Student: How does a nanobody grip a surface that mixes acidic side chains with exposed hydrophobic ones? Covering the greasy patches means pushing water away from charges that then need partners. The target is the minor capsid protein from Limosilactobacillus, possibly just one domain of it.

Target: MDLADRLLDVINGLELPATCYLSAITGKENPELGLLMLPNSNVIWQDYVGNRQEQRVFELTMAGEDEATVNDTLWKVANLIGDPDFTLQSQDDSFIFDLLTVNSFPTLATVDTSNRFIYTFDFTVQVEVYKKGK

Starting nanobody: QVQLVESGGGLVQAGDSLRLSCAASGRTDSLFRMGWFRQAPGKERERVASILARNDITDYADSVKGRFTISRDNAKRTLYLQMNTLKPEDTAVYYCAARDLNEPPYWGQGTQVTVSS

Predicted complex (target, then binder):
């Protein structure tokens, strides 16, 4: 399922002060922007042939020395993907996008020992998965 | 509960067009997504097209992009599938589907489409 890759494409299509990777914050870049798919995807319903609706939780994290830049960067993403008309298209037909729900708007999580502000933004994506015809 | 009734299937020649209709009745106010699926003999049911109720955003299987168009008429509670440039591989039973958010789909009875070469 290429859901995370399509999210990265959309996020990196914005002109941001950091490139977003599918990773935790590592300290290798400054500023640094990472997208994590959190564990325990939730199956909402499933039929006998394995067609299903899934719920997947993501966290976008940004670390940087300038708090305003960190906050503004995450809000640019939140405004884009939180739009009621936001949609994603799979490139390999592995999912159909239903809904993106913002669980927690951008907020300060911590300041690290290197004086970087670490902000997080949490959201849930609901998708449908259907078997391909043979 | 929602009831779905398909119509407009038939026998046509390759290159022809058909328009399928699906009449929805019952508790249709809360529908989240409607769509068309198809099942050829000996094959698994596959998605053809879908449409979101809130904003009419559409999605199509790669095999039908550019040839098929899904649409709906909210006043008549009717879903449509315009099928152009039909091919023998489009031969299948076509099912209308509708679902509420976070619920499995309701299914219609299906309508047969047969495309001869």
């Amino acid at each position: 399922m290429d859901l995370a890759d399509r999210l990265l494409d959309v996020i990196n299509g914005l002109e941001l002060p950091a490139t977003c990777y599918l990773s935790a914050i590592t300290g290798k870049e400054n500023p640094e922007l990472g997208l994590l798919m959190l564990p325990n995807s939730n199956v909402i319903w499933q039929d006998y042939v394995g067609n299903r609706q899934e719920q997947r939780v993501f966290e976008l994290t940004m670390a940087g020395e300038d708090e305003a830049t960190v906050n503004d960067t995450l809000w640019k993403v939140a405004n884009l993907i939180g739009d009621p008309d936001f949609t994603l298209q799979s490139q390999d037909d592995s999912f159909i996008f239903d809904l993106l729900t913002v669980n927690s708007f951008p907020t300060l999580a911590t300041v690290d020992t290197s004086n970087r502000f670490i902000y997080t933004f949490d959201f849930t994506v609901q998708v449908e998965v259907y078997k391909k015809g043979k | 509960q929602v009831q779905l009734v398909e119509s407009g299937g038939g026998l046509v020649q390759a290159g022809d067009s058909l328009r399928l209709s699906c009449a929805a009745s019952g508790r249709t106010d809360s529908l989240f997504r409607m769509g068309w699926f198809r099942q050829a003999p000996g094959k698994e049911r596959e998605r053809v097209a879908s449409i979101l109720a809130r904003n009419d955003i559409t999605d199509y299987a790669d095999s039908v992009k550019g040839r098929f168009t899904i649409s709906r008429d909210n006043a008549k509670r009717t879903l449509y599938l315009q099928m152009n440039t039909l091919k023998p591989e489009d031969t299948a039973v076509y099912y209308c589907a509708a679902r509420d958010l976070n619920e499995p789909p309701y299914w219609g009875q299906g309508t047969q489409v047969t495309v001869s070469s």

Tutor: All structures and binding effects here are computed, with none measured. Numbering runs sequentially along each chain, without an antibody scheme. In the starting model, the binder's R33 and R99 form salt bridges with the target's D98 and E128, while its CDR3 prolines, P104 and P105, rest against the target's W45. CDR2 lies along the target's loop from P84 to Q89. Each mutant is built on the working design, the best so far, and compared with it.

Student: Is L31I/F32L/E103R predicted to bind worse than the starting design?

Tutor: Yes, far worse, with no reliable pose. In CDR1, L31 has no steady contact, but F32 lies against the target's D98. In CDR3, the backbone of E103 hydrogen-bonds to the target's W45. Losing the ring or reversing the charge could disturb these loops, but the changes cannot be judged separately.

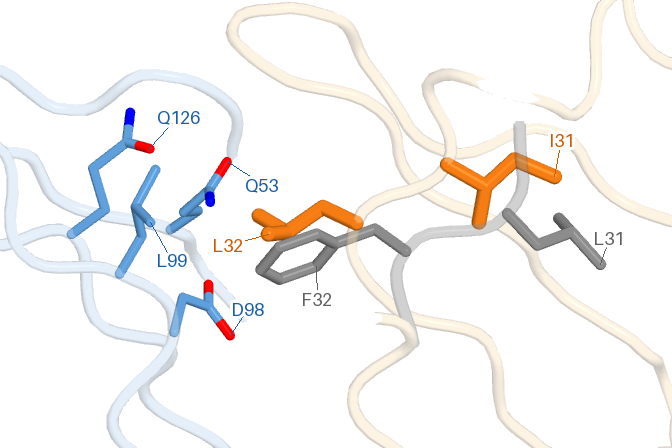
F32L and L31I near target Q53, D98, L99 and Q126, with old side chains gray, new ones orange and target residues blue. Throughout, dashed lines are the polar contacts of just the one model drawn; the discussion ignores those that don't recur across predictions.

Student: Consider L31I/R99Q/E103S. Does it raise, lower or preserve predicted binding?

Tutor: It lowers it sharply, leaving no dependable model of the complex. Glutamine lacks the charge that R99 offers the target's D98 and E128. That is a plausible cause, though the other changes may contribute.

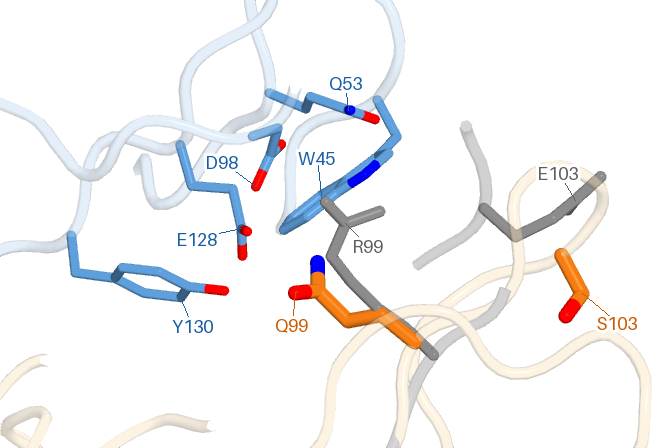
R99Q and E103S, laid onto the earlier pose, near target W45, D98 and E128.

Student: Should I expect D59F to leave binding intact, or change it?

Tutor: Change it, for the worse, by prediction. In CDR2, D59 only grazes the target's Q89 and I96. Phenylalanine settles against Q89, but the salt bridge from framework E44 to the target's K131 disappears. In these surroundings, the ring may shift the fit at a cost elsewhere.

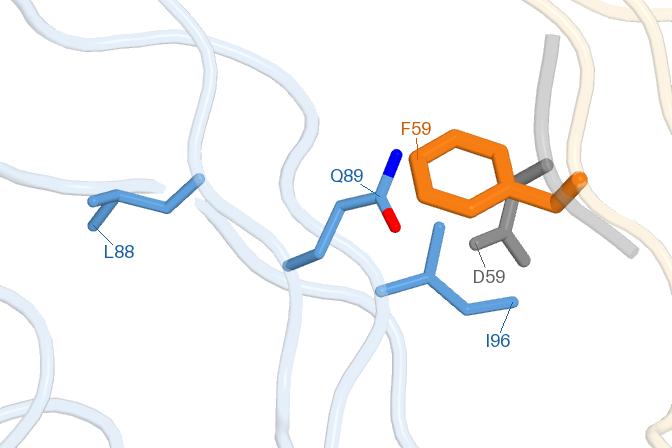
D59F beside target L88, Q89 and I96.

Student: Is N102Y a worse binder in the model?

Tutor: Yes, much worse, and its placement becomes uncertain. N102 in CDR3 touches the target's I44 and hydrogen-bonds to its Q126. A compact amide can do both, and tyrosine probably cannot reproduce that geometry.

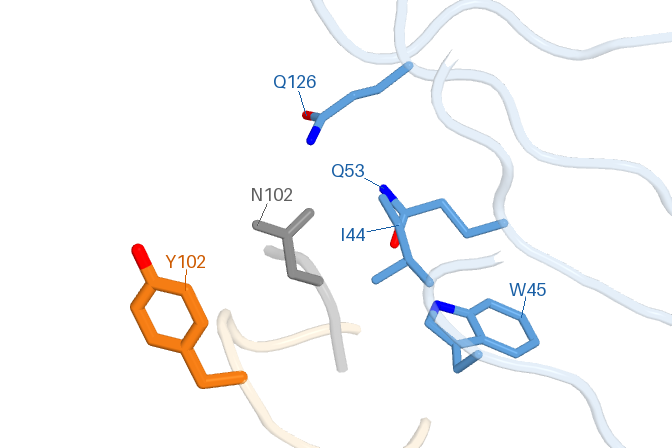
N102Y, laid onto the earlier pose, near target I44, W45, Q53 and Q126.

Student: Take L101F, next door. Does computed binding rise, fall or hold?

Tutor: It falls. L101 skims the target's Q53, L99 and Q126. Phenylalanine makes a firmer hydrophobic contact with L99, but the binder's N102 loses its hydrogen bond to Q126. Here the trade appears unfavorable.

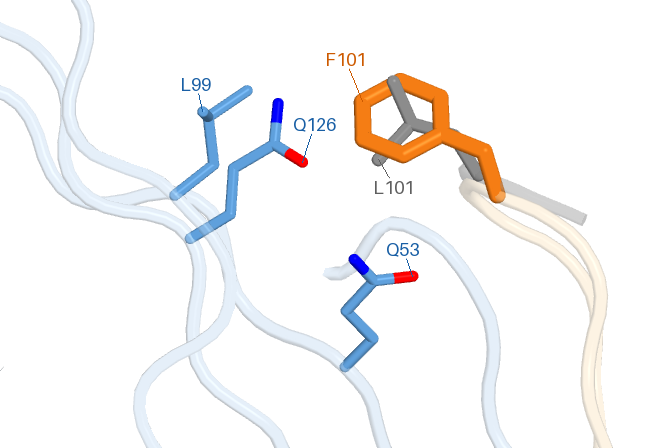
L101F beside target Q53, L99 and Q126.

Student: Would D59Y leave predicted binding intact, or alter it?

Tutor: Alter it, for the worse. Unlike the loosely engaged aspartate, tyrosine hydrogen-bonds to the target's D93, and the binder's E44 gains contact with the target's G133. However, framework R47 loses its salt bridge to D93, and N102 its bond to the target's Q126. The tyrosine may be competing with R47 for the same partner.

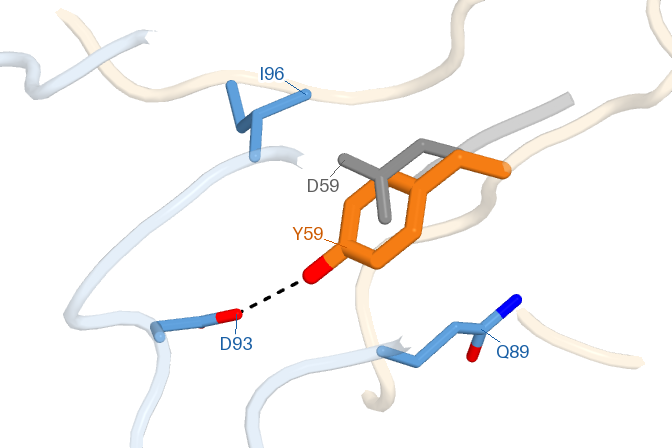
D59Y beside target Q89, D93 and I96.

Student: Is N55R/P104L/P105I expected to bind worse than the working design?

Tutor: Yes, by a wide margin, with no convincing pose. N55 in CDR2 hydrogen-bonds to the target's D85, and both prolines lie against its W45. Proline stiffens a loop while offering a ring to tryptophan, so equally greasy replacements may not suffice. The arginine could also be responsible.

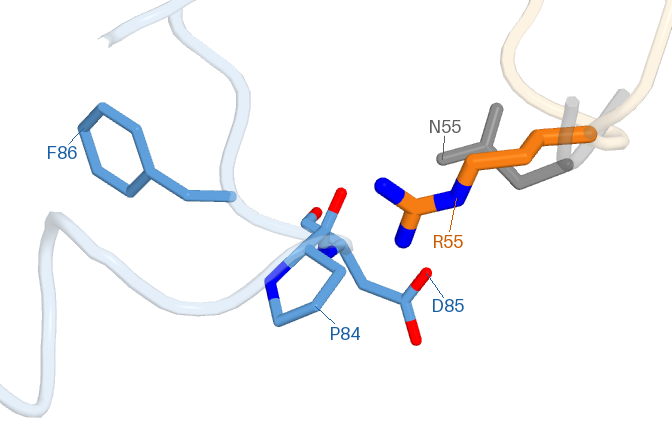
N55R, laid onto the earlier pose, near target P84, D85 and F86.

Student: Consider I57A/T58S/D59F. Does it raise, lower or preserve modelled binding?

Tutor: It raises it, and this mutant becomes the working design. Shrinking I57 loosens its contact with the target's T87, and F59 now covers both T87 and Q89. Position 58 still just brushes Q89, while N55 loses its bond to the target's D85. Since D59F alone fares worse, its neighbors matter. Alanine may make room for the ring, although the serine's part is unresolved.

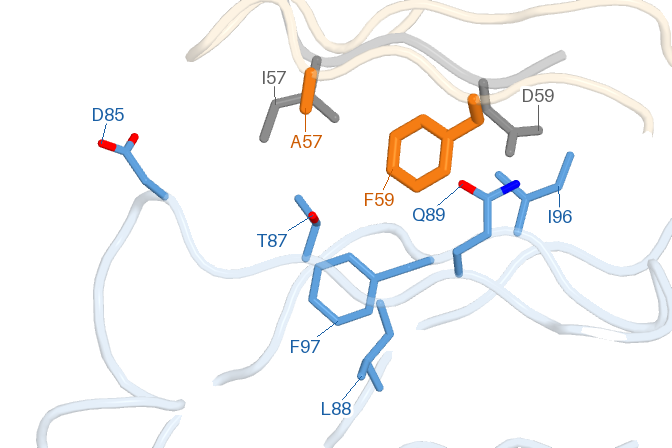
D59F and I57A near target T87, Q89, I96 and F97.

Student: Should I expect S50T/L52A/F59L/N102F to leave binding intact?

Tutor: No, it is predicted to be far weaker, without a trustworthy pose. In CDR2, S50 and L52 touch the target only lightly, whereas F59 covers its T87 and Q89. The mutant removes that ring and replaces N102's hydrogen-bonding amide with an aromatic group. That echoes N102Y, but blame cannot be assigned.

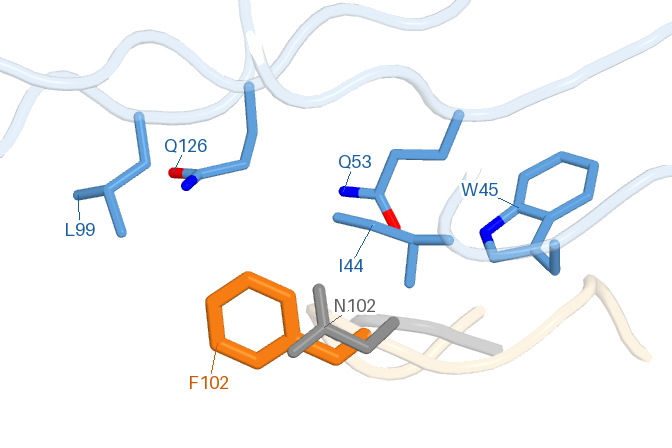
N102F near target I44, W45, Q53 and Q126.

Student: Does N55V/F59V/R99Y/P104F come out worse in the predictions?

Tutor: Yes, far worse, and no clear binding arrangement emerges. R99 in the working design hydrogen-bonds to the target's Q53 as well as pairing with D98 and E128. Tyrosine cannot supply that charge. The F59 ring and the proline against the target's W45 also go, so there are several possible causes, even though N55 is only loosely engaged.

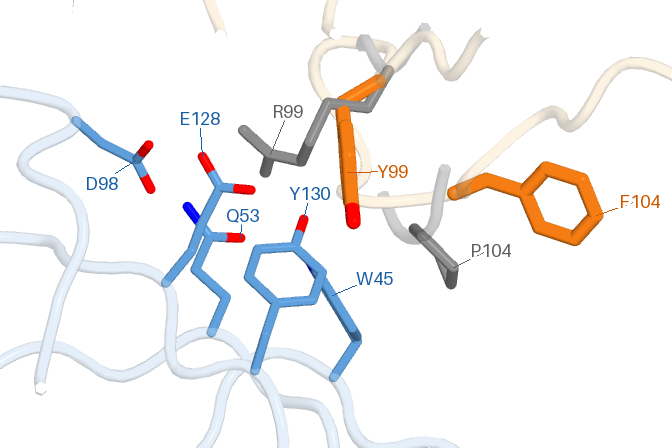
R99Y and P104F, laid onto the earlier pose, near target W45, Q53, D98 and E128.

Student: What about S50I: is predicted binding raised, lowered or preserved?

Tutor: Lowered. Isoleucine, like serine, hardly reaches the target's I96. Framework F37 gains contact with I96, but R33 loses its hydrogen bond to the target's F97 backbone, and R54 its bonds to the P84 and D98 backbones. The branched side chain may be nudging these arginines out of position.

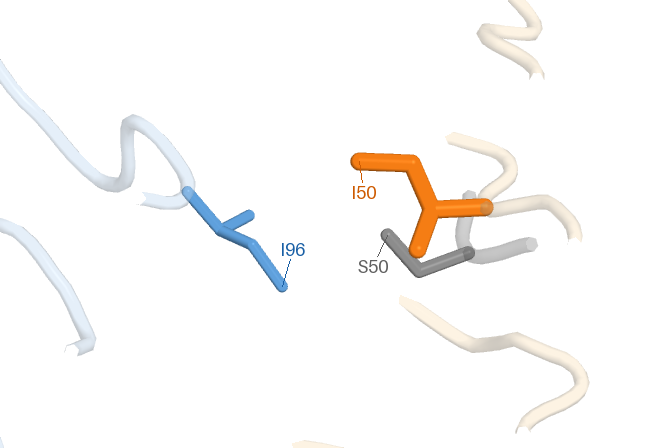
S50I beside target I96.

Student: Does L101I/N102P/E103K leave computed binding intact, or change it?

Tutor: It changes it greatly for the worse, and the pose is unresolved. In the working design this stretch meets the target's L99, I44, Q126 and W45. Proline removes the amide and constrains the backbone, while lysine reverses a charge, so the loop may no longer present the same shape.

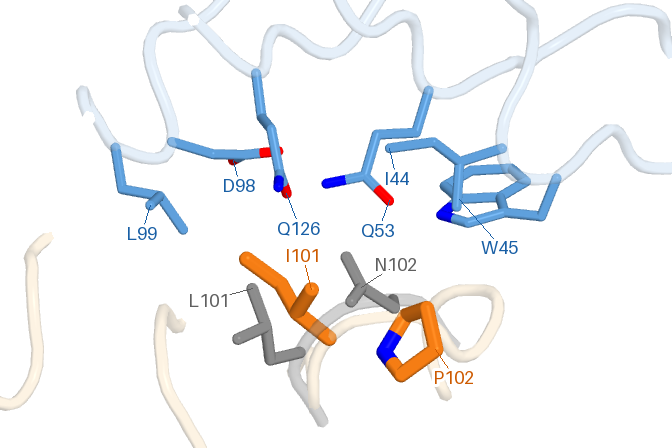
N102P and L101I near target I44, W45, L99 and Q126.

Student: Is L31I on its own predicted to be worse?

Tutor: No, it is better, and it joins the working design. Neither side chain has a steady target contact. Far away, framework K43 gains a hydrogen bond to the target's K134 backbone, and framework E46 meets the target's G133. The contacts do not explain how position 31 causes this. The result does suggest that the earlier mutants containing L31I suffer from their other changes.

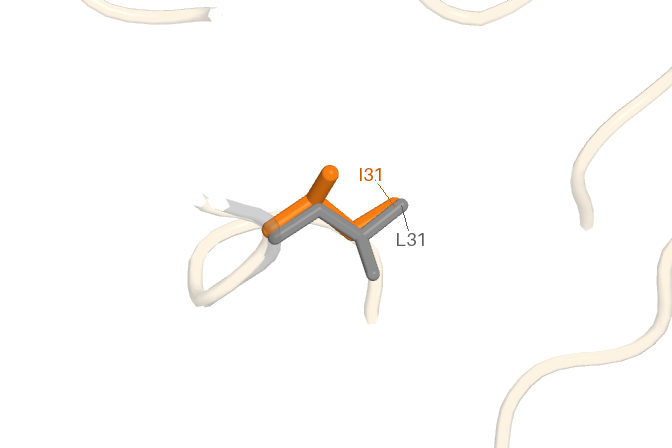
L31I, with no target residue close enough to be drawn.

Student: Consider L52F/R99L/N102V/P105S. Does expected binding go up, go down or stay put?

Tutor: It goes far down, with no credible pose. Leucine and valine cannot replace R99's salt bridges or N102's hydrogen bonds, now to the target's Q53 and Q126. The mutant also removes a proline from against the target's W45 and enlarges the lightly engaged L52. Lost polar partners are a likely explanation, but no change is isolated.

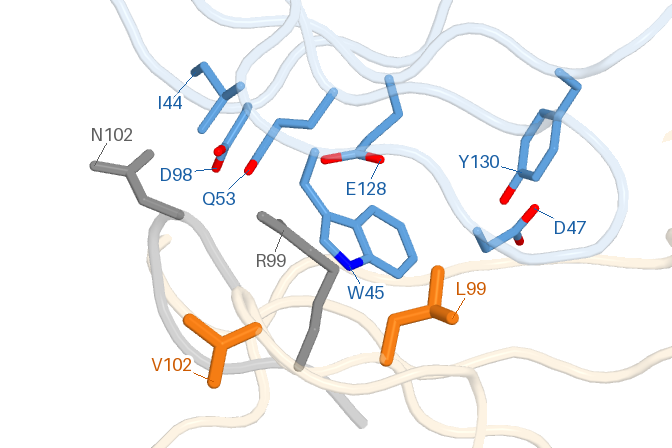
R99L and N102V near target I44, Q53, D98 and E128.

Student: Should I expect R33I/L52A/E103D/P104V to leave binding intact, or change it?

Tutor: Change it, much for the worse, and the prediction settles on no firm pose. R33 bonds to the target's F97 backbone and pairs with D98 and E128, none of which an isoleucine side chain can do. The changes at 103 and 104 may also unsettle the contact with the target's W45, and L52A's share is unknown.

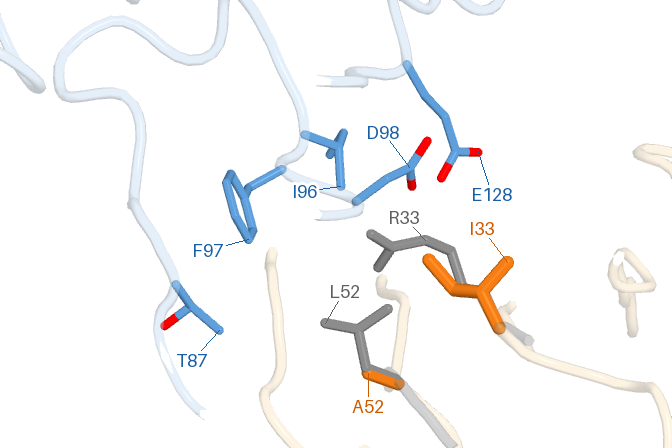
R33I and L52A, laid onto the earlier pose, near target T87, F97, D98 and E128.

Student: Is S30D/A53V/D100Y/L101F modelled as worse than the working design?

Tutor: No, it is better, and all these changes carry forward. Binder positions 30, 53 and 100 have no steady target contact before or after. F101 sits against the target's L99, which leucine only grazes. N55 gains a bond to the target's D85 backbone, and R99 meets its W45. Meanwhile, F32 loses contact with L99, and the recent K43 and E46 contacts vanish. L101F alone does worse on the starting design, so its value seems to depend on context, and it cannot take sole credit.

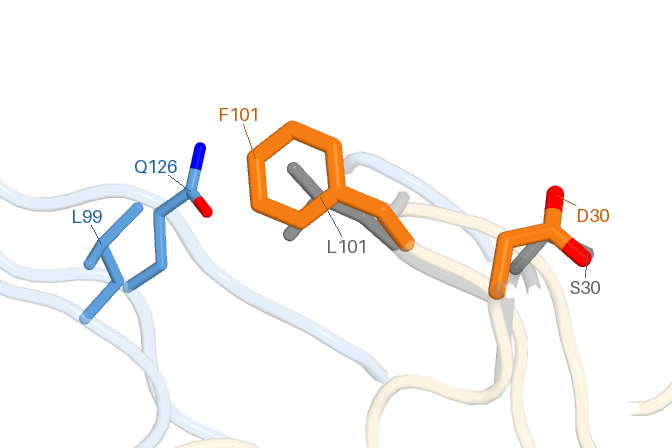
L101F and S30D, with target L99 and Q126.

Student: Consider S50N/F59R/E103D/P104D. Does it raise, lower or preserve predicted binding?

Tutor: It lowers it steeply, and the complex cannot be placed with confidence. F59 by now covers the target's T87, Q89, I96 and F97, a partly hydrophobic patch that may suit arginine poorly. Aspartate at 104 would also put a charge where proline meets the target's W45. Neither effect can be separated from the changes at 50 and 103.

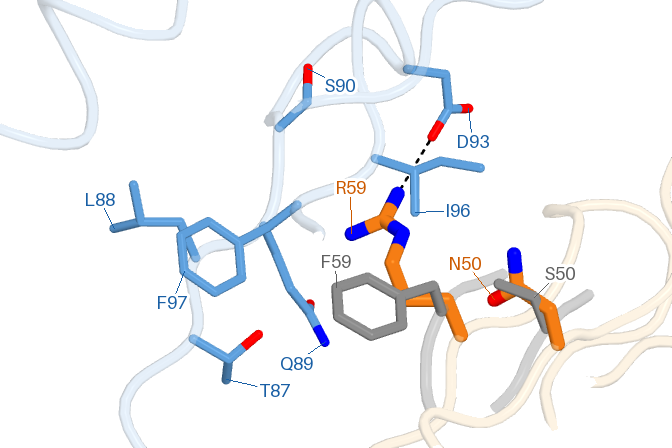
F59R and S50N near target T87, Q89, D93, I96 and F97.

Student: Which design is best overall?

Tutor: The one carrying S30D/L31I/A53V/I57A/T58S/D59F/D100Y/L101F. It has a confidently modelled interface and is predicted to bind far better than the start.

Final nanobody: QVQLVESGGGLVQAGDSLRLSCAASGRTDDIFRMGWFRQAPGKERERVASILVRNDASFYADSVKGRFTISRDNAKRTLYLQMNTLKPEDTAVYYCAARYFNEPPYWGQGTQVTVSS

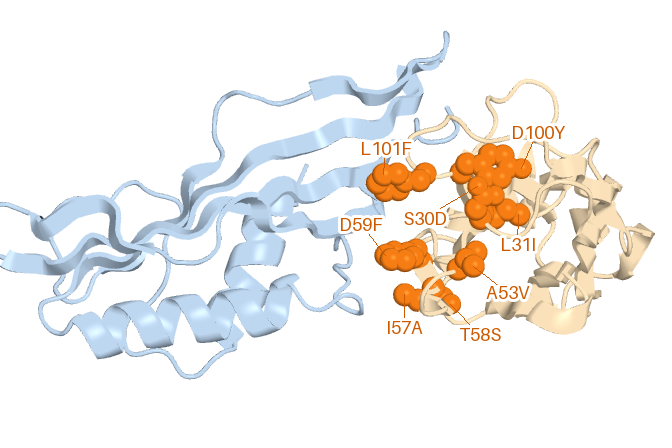
The final complex, with the target pale blue, the binder pale orange and side chains that differ from the start as orange spheres.

Student: What does this target want from a binder?

Tutor: The predictions favor arginines at binder positions 33 and 99, facing the target's D98 and E128. Around the target's W45 and I44, they favor a compact amide at 102, the backbone hydrogen bond from E103, and prolines at 104 and 105. Among these, only N102 is changed alone, so the others rest on contacts and combined changes.

The best model also has F32 against the target's D98, and R54 and N55 bonding to its backbone. The framework contributes too: R47 pairs with the target's D93, E44 with its K131, and F37 meets its Y130.

Phenylalanine is favored at 59, over the target's T87, Q89, I96 and F97, when accompanied by small residues at 57 and 58. It also fits at 101, against the target's L99, in the final combination. The predictions argue against bulk at 50, an aromatic ring at 102, uncharged replacements for the central arginines, and any added contact that comes at the price of the surrounding polar network.